# Reading the interface between a minibinder and a class D sortase

The binder covers a broad surface of a class D sortase from Eubacteriales. On one side lies the target's N-terminal helix, presenting L8, I12 and L16. On the other are a loop carrying M141, Y142 and Y147, strand residues Y159 and F175, and the basic side chains K171 and R173.

Target sequence: MSSSKSTLQEEIALQLAAALDTARIARDTPAETPLPEPTSISLSEISVPAHGEKFGTISSARLGLNLSLIYGDTNAILKQGAGMYEGSKLPGSAGQTIICAHNTAKYFGPLEHAEIGDILHIQTSYAEYDYEIAETKVASMYDTSTYDLNTTEETLILYTCYPFYGAPGKKDRLFIYAKRIAGPSLMS

Starting binder, 66 residues in three helices: QRYFFSDETIEFLERLRRMLREGATEEALDRLYNQFFGDDDDDDDDDNEYESEQFFFRLLHLFYQQ

Predicted complex (target, then binder):
């Protein structure tokens, strides 16, 4: 069946992309609190990145991490940097922002040494963000609890293939969960 | 926009939905994945296999959370 797997995958992906685009159109109410310095940005005020568009960087000085952040997570995109899952939320939004990259030194290999309390910096086209790592875990690709597209709880999720070395075949991922500690909310 | 799925695609989706509703084990999901996207041997097509794993990973979350 190897000759038909790309056709099956493409067919399903097209249908799922259309469904996900419909879900992304939903809107929320704007913030109402008057403050001397803005703590939020309206989604209607920014340009949502296009598929394949570099829209920022993700970095950590302690970990030696510094990658282009690109909208989408196809193989072509992941050759260029870290990719954001288009079904997830942009940084600053309610809900989960999900970013992945390869597990080698050029990409997310440095996450091998990530620790709770480490700071991740995300520059975007619309704002700068700091996140603090709150949890790390290893889970298989079959674990459906590793992220939740329906939650409104804001979380940055990074993941990459695991293990970083040794025998393949377990189809595991390292997941890093981080909470925003600086940067404006992105409100729908 | 309306699409027609092949018979193989429909079979895969129906089996996956049933398995998730019934609480399938990781071993059962791994067998399904390998039947449609891979085999029990080594992966000789690295770009396609990696993308297939990402696709299945995403699909499981969508089905479980719907």
């Amino acid at each position: 069946m190897s000759s038909s797997k790309s056709t099956l995958q493409e067919e399903i992906a097209l249908q799922l992309a259309a469904a996900l685009d419909t879900a992304r159109i939903a809107r929320d109410t704007p913030a109402e609190t008057p403050l001397p310095e803005p703590t939020s940005i309206s989604l209607s005020e920014i340009s949502v990145p296009a598929h394949g568009e570099k829209f920022g960087t993700i970095s950590s000085a302690r970990l030696g991490l510094n990658l282009s952040l690109i909208y989408g997570d196809t193989n072509a995109i992941l050759k260029q940097g870290a990719g954001m899952y288009e079904g997830s939320k942009l940084p600053g939004s309610a809900g989960q922002t999900i970013i992945c990259a390869h597990n080698t030194a050029k990409y997310f290999g440095p996450l091998e040494h990530a620790e709770i309390g480490d700071i991740l910096h995300i520059q975007t086209s619309y704002a700068e963000y700091d996140y603090e790592i709150a949890e790390t875990k290893v889970a298989s690709m079959y674990d459906t609890s590793t992220y939740d597209l329906n939650t409104t709880e804001e979380t940055l999720i990074l993941y990459t293939c695991y293990p970083f070395y040794g025998a393949p075949g377990k189809k595991d991922r390292l997941f890093i969960y981080a909470k925003r500690i600086a940067g404006p909310s992105l409100m729908s | 926009q309306r699409y027609f799925f092949s018979d193989e695609t429909i079979e895969f989706l129906e089996r996956l939905r049933r398995m998730l509703r019934e609480g399938a084990t990781e071993e059962a999901l791994d067998r399904l994945y390998n039947q449609f996207f891979g085999d029990d041997d080594d992966d000789d097509d690295d770009d396609n296999e990696y993308e297939s794993e990402q696709f299945f990973f995403r699909l499981l979350h969508l089905f479980y959370q719907q």

All structures and effects here are computed, not measured. Each variant is compared with the parent sequence, meaning the best design so far. Mutations are always in the binder, and residues numbered above 66 are always the target's.

## The Y142 loop and its polar surroundings

The first mutation is D30E, in helix 2, where the aspartate lies against Y142, hydrogen-bonds to it and forms a salt bridge with K171. When D30E is introduced, the predicted complex is weaker. Glutamate still touches Y142 but loses both polar interactions. The charge is unchanged, so the extra methylene probably carries the carboxylate out of position.

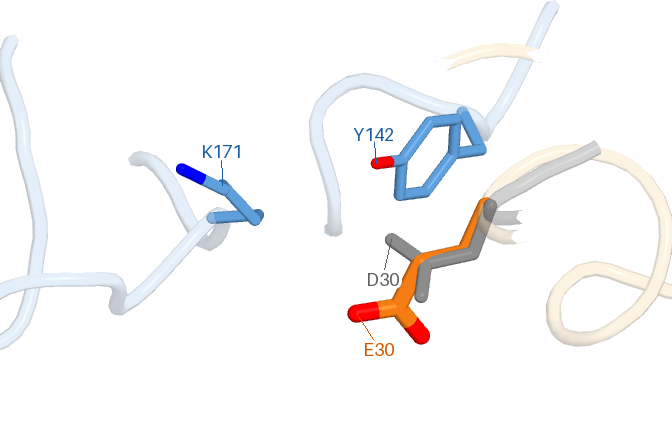
D30E beside Y142 and K171, with the old side chain gray, the new one orange and target residues blue. Each close-up shows one of several predicted models, with close polar atoms joined by dashes; the text follows the consensus of the predictions, so the two can differ.

R58H and L60M alter helix 3, where R58 pairs with D73 and rests on Y85, and L60 meets Y142. When they enter the parent sequence, predicted binding holds steady. Histidine trades the salt bridge for hydrogen bonds to D73 and Y147, touching Y85 and Y147, while methionine stays on Y142. Gains and losses may cancel, and neither mutation is kept.

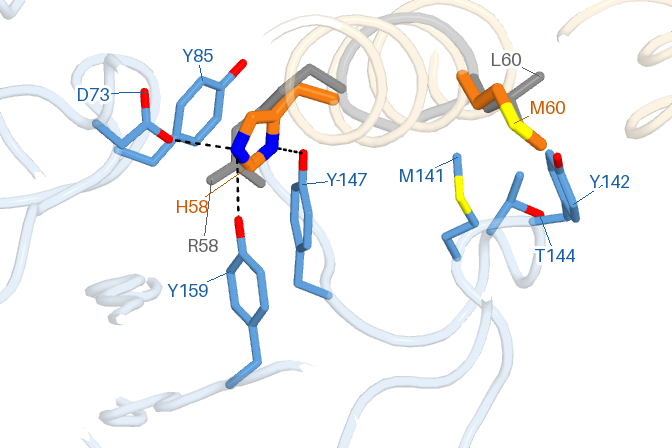
R58H and L60M with target residues including D73, Y85, Y142 and Y147.

Next, R58H joins D46E and E49I, which replace acids with no lasting target contact. Calculations indicate that this set disfavors complex formation. H58 makes the same contacts as before, I49 reaches T74, and E46 grazes A76. The binder also shifts: its D47 leaves N75 and K79 for target H51 and T74, and its Y50 leaves C161. That displacement may explain the loss, but no single mutation can be blamed.

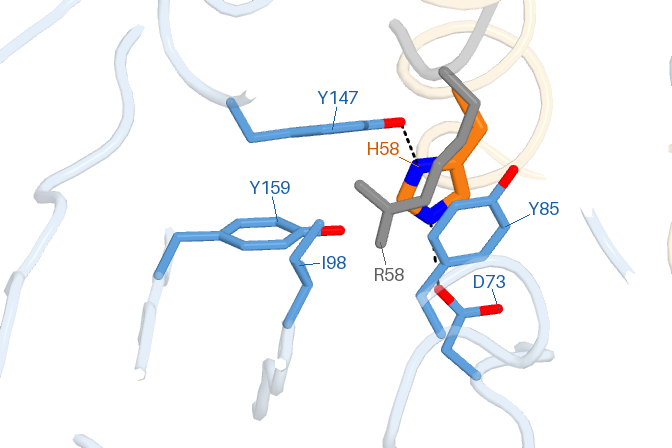
R58H among target residues D73, Y85, I98, Y147 and Y159.

E53K reverses the charge of a helix 3 residue that touches M141 and K171 and forms a salt bridge with R173. Of the two designs, the better predicted binder is the parent sequence. Lysine lies along M141, G169, K170 and K171 but has no link to R173. A positive charge probably sits poorly among these basic residues.

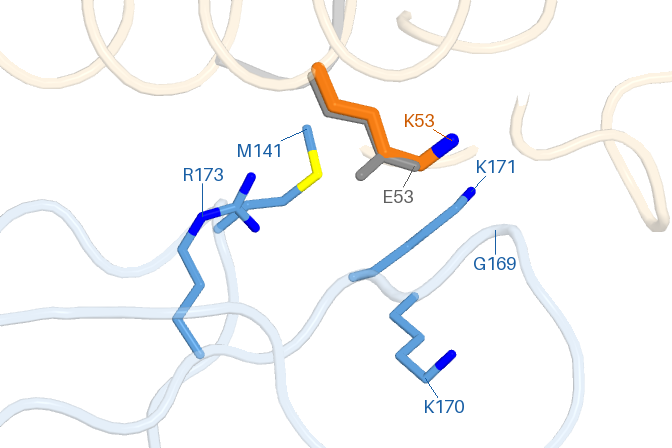
E53K beside target residues M141, G169, K170, K171 and R173.

## Helix 3 and the aromatic patch around Y147

E8D, E26Q and H61R come together. Binder E8 only brushes target M1, E26 hydrogen-bonds to S140 and touches Y142, and H61 lies against T144 and Y147 while hydrogen-bonding to T146. This variant sharply reduces predicted binding. It has no reliable placement, so new contacts cannot be read. A long arginine may not fit the histidine's niche, though the other mutations could contribute.

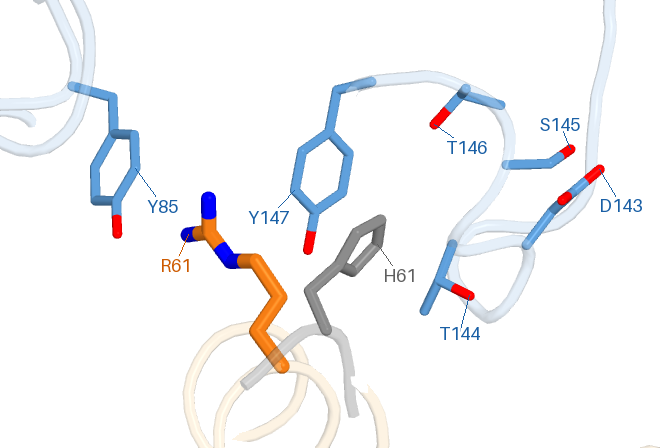
H61R with target residues Y85 and D143 through Y147.

E53L, F57I and L59A change the R173 partner, a ring nestled among M141, Y147, Y159 and F175, and a leucine touching target L16. With these introduced, the modelled complex is much weaker, and its arrangement is uncertain. Losing a salt bridge while shrinking hydrophobic side chains plausibly removes too much support.

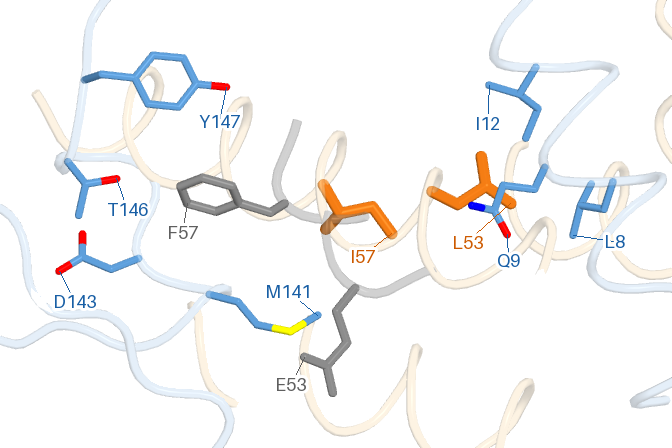
F57I and E53L laid onto the parent's pose, with target residues including I12, M141 and Y147.

E49N neutralizes a glutamate that has no persistent partner on the target. When it enters the parent sequence, predicted binding is essentially unchanged. Asparagine finds no steady partner either, suggesting that the charge here contributes little. The starting design remains the parent sequence.

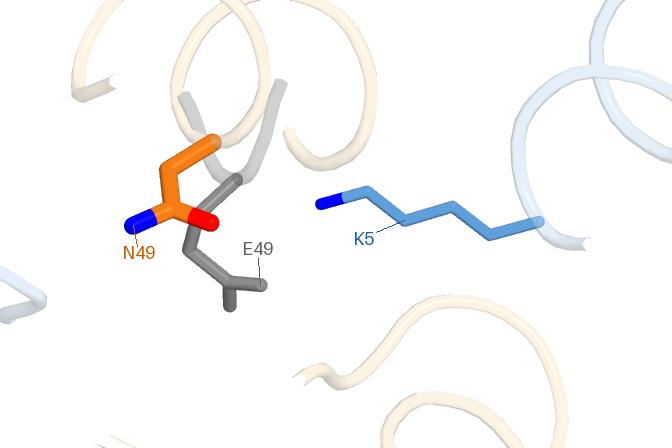
E49N with target residue K5.

H61T and Y64G shorten the histidine beside T144, T146 and Y147 and remove a tyrosine ring resting on T144. Calculations indicate that the pair strongly disfavors complex formation. No dependable binding geometry emerges. Threonine has less reach than histidine and glycine tends to destabilize helices, so both contact and shape may suffer.

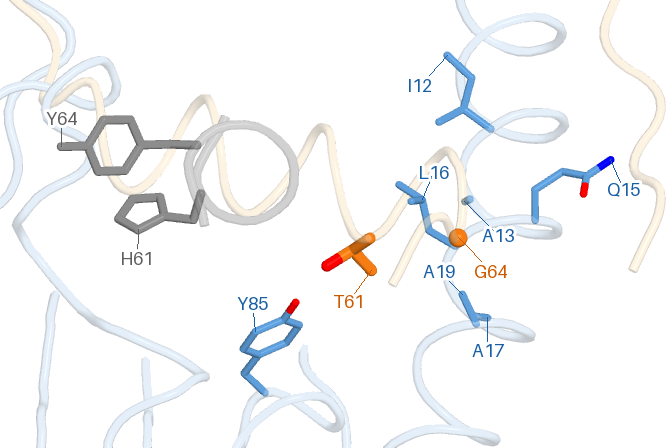
H61T and Y64G laid onto the parent's pose, with target residues including I12, Q15, L16 and Y85.

L13Y, Y50D and F57D replace a leucine that grazes target I12, a tyrosine against C161, and the ring in the aromatic patch. The better predicted binder is the parent sequence, by a wide margin. The variant cannot be placed with confidence. Burying aspartate among hydrophobic residues is costly, which makes F57D a likely, though unisolated, cause.

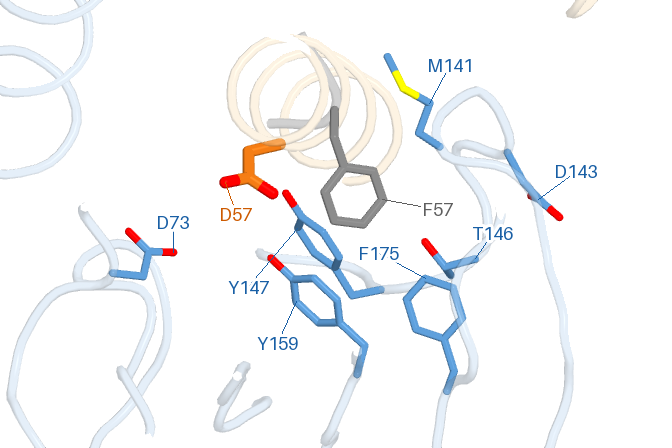
F57D laid onto the parent's pose, with target residues including M141, Y147, Y159 and F175.

Y50F, R58H and Y64K change the residues facing C161, the D73 and Y85 pair, and T144, respectively. This variant improves predicted binding and becomes the parent sequence. Without a hydroxyl, F50 contacts L78 and H102 as well as C161. H58 touches Y85 and Y147 and hydrogen-bonds to D73, Y147 and Y159, while K64 keeps the T144 contact. A closer fit at 50 and 58 may be responsible, but credit belongs to the set, especially since earlier variants with R58H showed no gain.

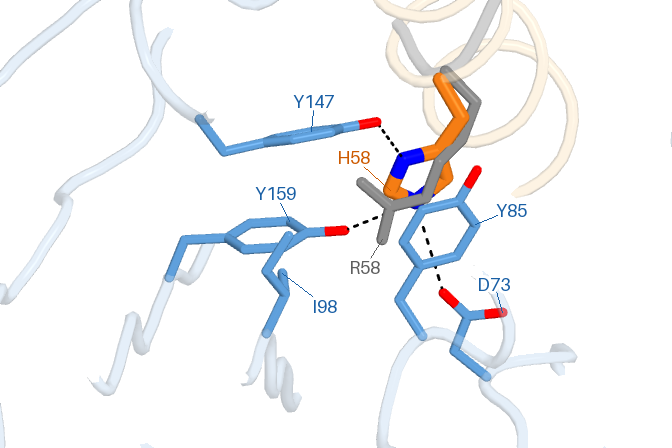
R58H with target residues D73, Y85, I98, Y147 and Y159.

## The N-terminal helix and the basic edge

F5L and S6T accompany D30E. Binder F5 rests on target E11 and Q15, binder S6 makes a backbone hydrogen bond to that same E11, and D30 links Y142 and K171. With all three introduced, the predicted complex is about as tight as before. The new residues at 5 and 6 make no steady contacts, and E30 only touches Y142. Binder E49 and E53 gain salt bridges to K171, which may compensate. These mutations are not carried forward.

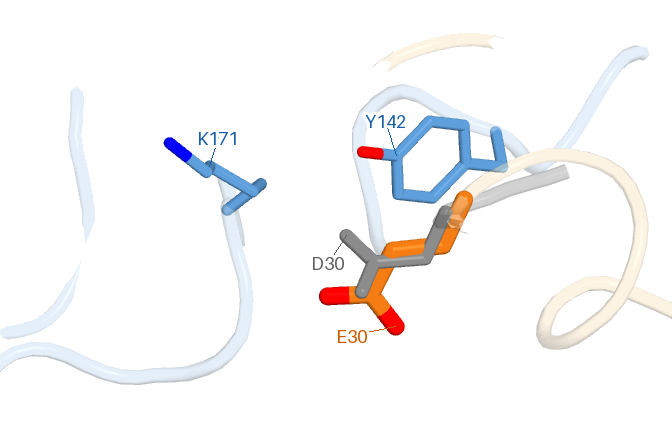
D30E beside target residues Y142 and K171.

E53Y and L60M replace the glutamate that touches M141 and pairs with R173, and the leucine on Y142. When they enter the parent sequence, predicted binding declines steeply, leaving no trustworthy pose. L60M was tolerated alongside R58H earlier, so suspicion falls on the bulky tyrosine, although the pair cannot separate them.

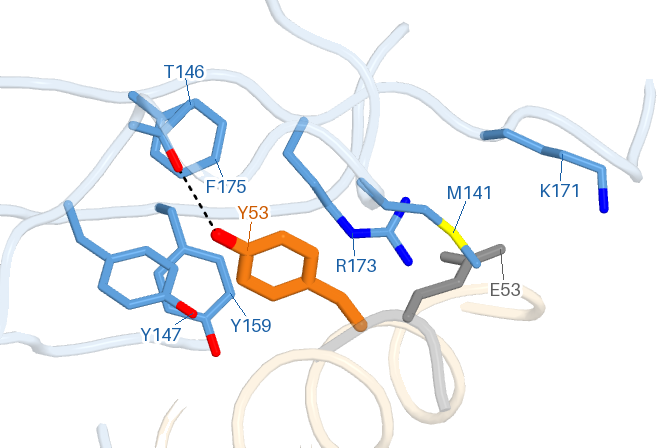
E53Y with target residues including M141, Y159, K171 and R173.

E53Q turns that same R173 partner into an amide of similar size. Calculations indicate that it favors complex formation, and it joins the parent sequence. Glutamine keeps the M141 contact and hydrogen-bonds to R173 and to the backbone of G169 and K170. An amide can both donate and accept hydrogen bonds, which probably suits this site better than a carboxylate does.

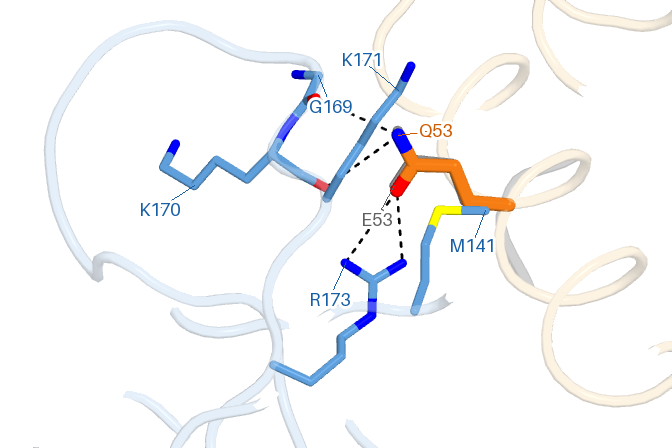
E53Q beside target residues M141, G169, K170, K171 and R173.

## Around M141, Y142 and K171

L29M, F57W and L59F alter a leucine on Y142, the central ring among M141, Y147, Y159 and F175, and a leucine that now only skims target I12 and L16. The parent sequence is by far the better predicted binder. The variant has no well-defined position on the target. Larger rings may crowd the interface, though every change at 57 has come with other mutations.

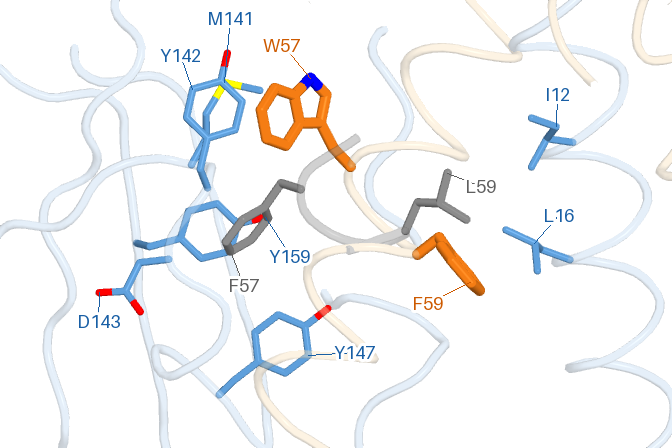
F57W and L59F laid onto the parent's pose, with target residues including I12, L16, M141 and Y147.

Q53Y replaces the glutamine that touches M141 and hydrogen-bonds to R173 and the nearby backbone. It greatly reduces predicted binding. Tyrosine lies against M141, G169 and K171 without making those hydrogen bonds, and binder Y33 loses contact with M141 and Y142. The ring apparently disrupts its neighbor as well as giving up the polar links.

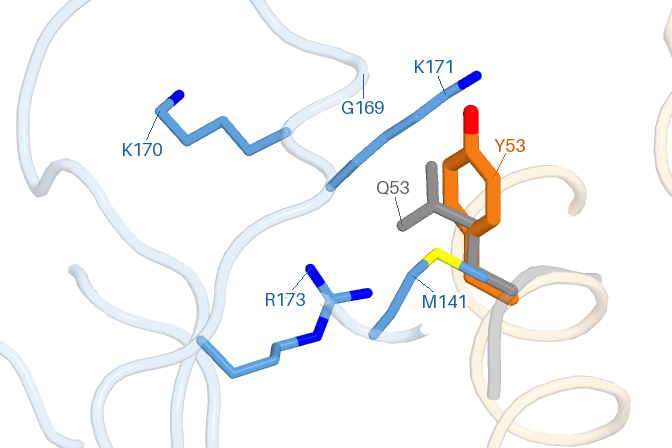
Q53Y beside target residues M141, G169, K170, K171 and R173.

D30E and L60M together change residues that both touch Y142, with D30 also hydrogen-bonding to it and pairing with K171. When they are introduced, the modelled complex is far weaker, with no credible placement. Each has appeared in a neutral variant, so context matters. Disturbing both may be too much, and position 53 no longer offers a compensating charge for K171.

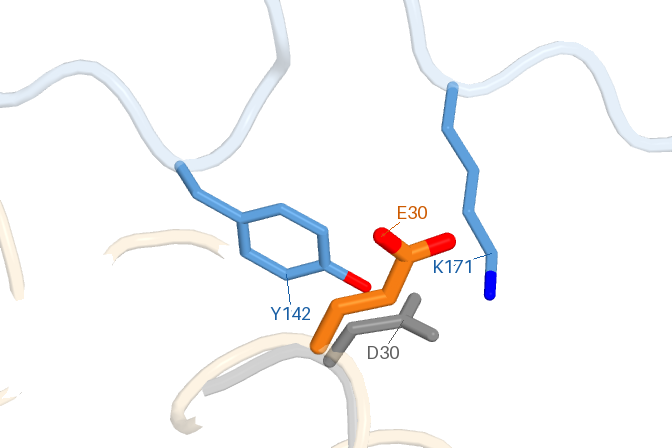
D30E laid onto the parent's pose, beside target residues Y142 and K171.

E14L and E49I replace acids with hydrophobic residues. Binder E14 has no steady target contact, and E49 only grazes G169 and K171. When they enter the parent sequence, predicted binding improves, and both are kept. Neither new side chain holds a target contact, and Q53 loses its hydrogen bond to the K170 backbone, so the contacts do not explain the gain.

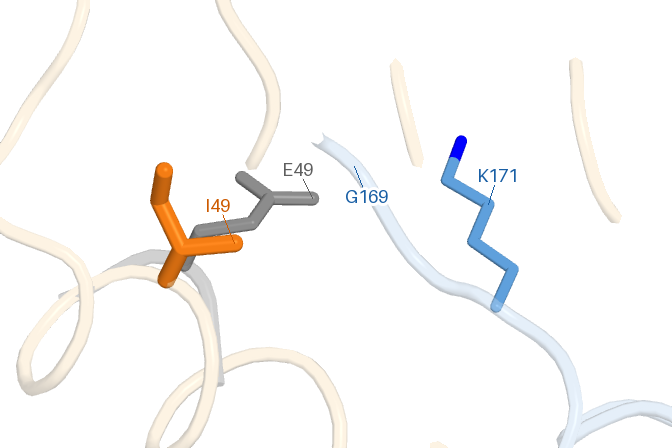
E49I with target residues G169 and K171.

## What this target wants from a binder

The best design carries E14L, E49I, Y50F, E53Q, R58H and Y64K, and its predicted binding is far better than that of the starting design.

Final sequence: QRYFFSDETIEFLLRLRRMLREGATEEALDRLYNQFFGDDDDDDDDDNIFESQQFFFHLLHLFKQQ

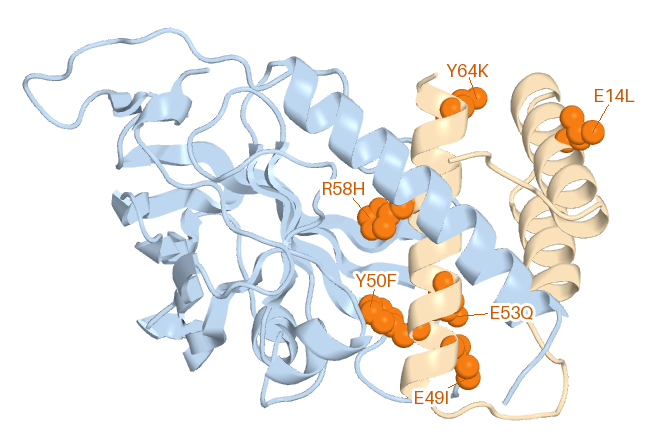
The final complex, with the target pale blue, the binder pale orange and side chains that differ from the start as orange spheres.

The predictions favor a hydrophobic core built on helix 3. Binder F57 occupies the patch formed by M141, Y147, Y159 and F175, while L29, Y33, F56 and L60 surround Y142. Binder F12, F36, F37, F55 and L62 cover the target's N-terminal helix, though these were never varied.

Around that core, the predictions favor closely fitted polar groups: glutamine at 53 for R173, a short aspartate at 30 for Y142 and K171, and histidine at 61 beside T146 and Y147. Phenylalanine at 50, histidine at 58 and lysine at 64 are supported as a set. Position 49 accepts varied side chains, depending on context.

The clearest things to avoid are lysine or tyrosine at 53 and glutamate at 30, each predicted to weaken binding on its own. Replacing F57 or H61 also looks risky, although that evidence comes only from combined mutations.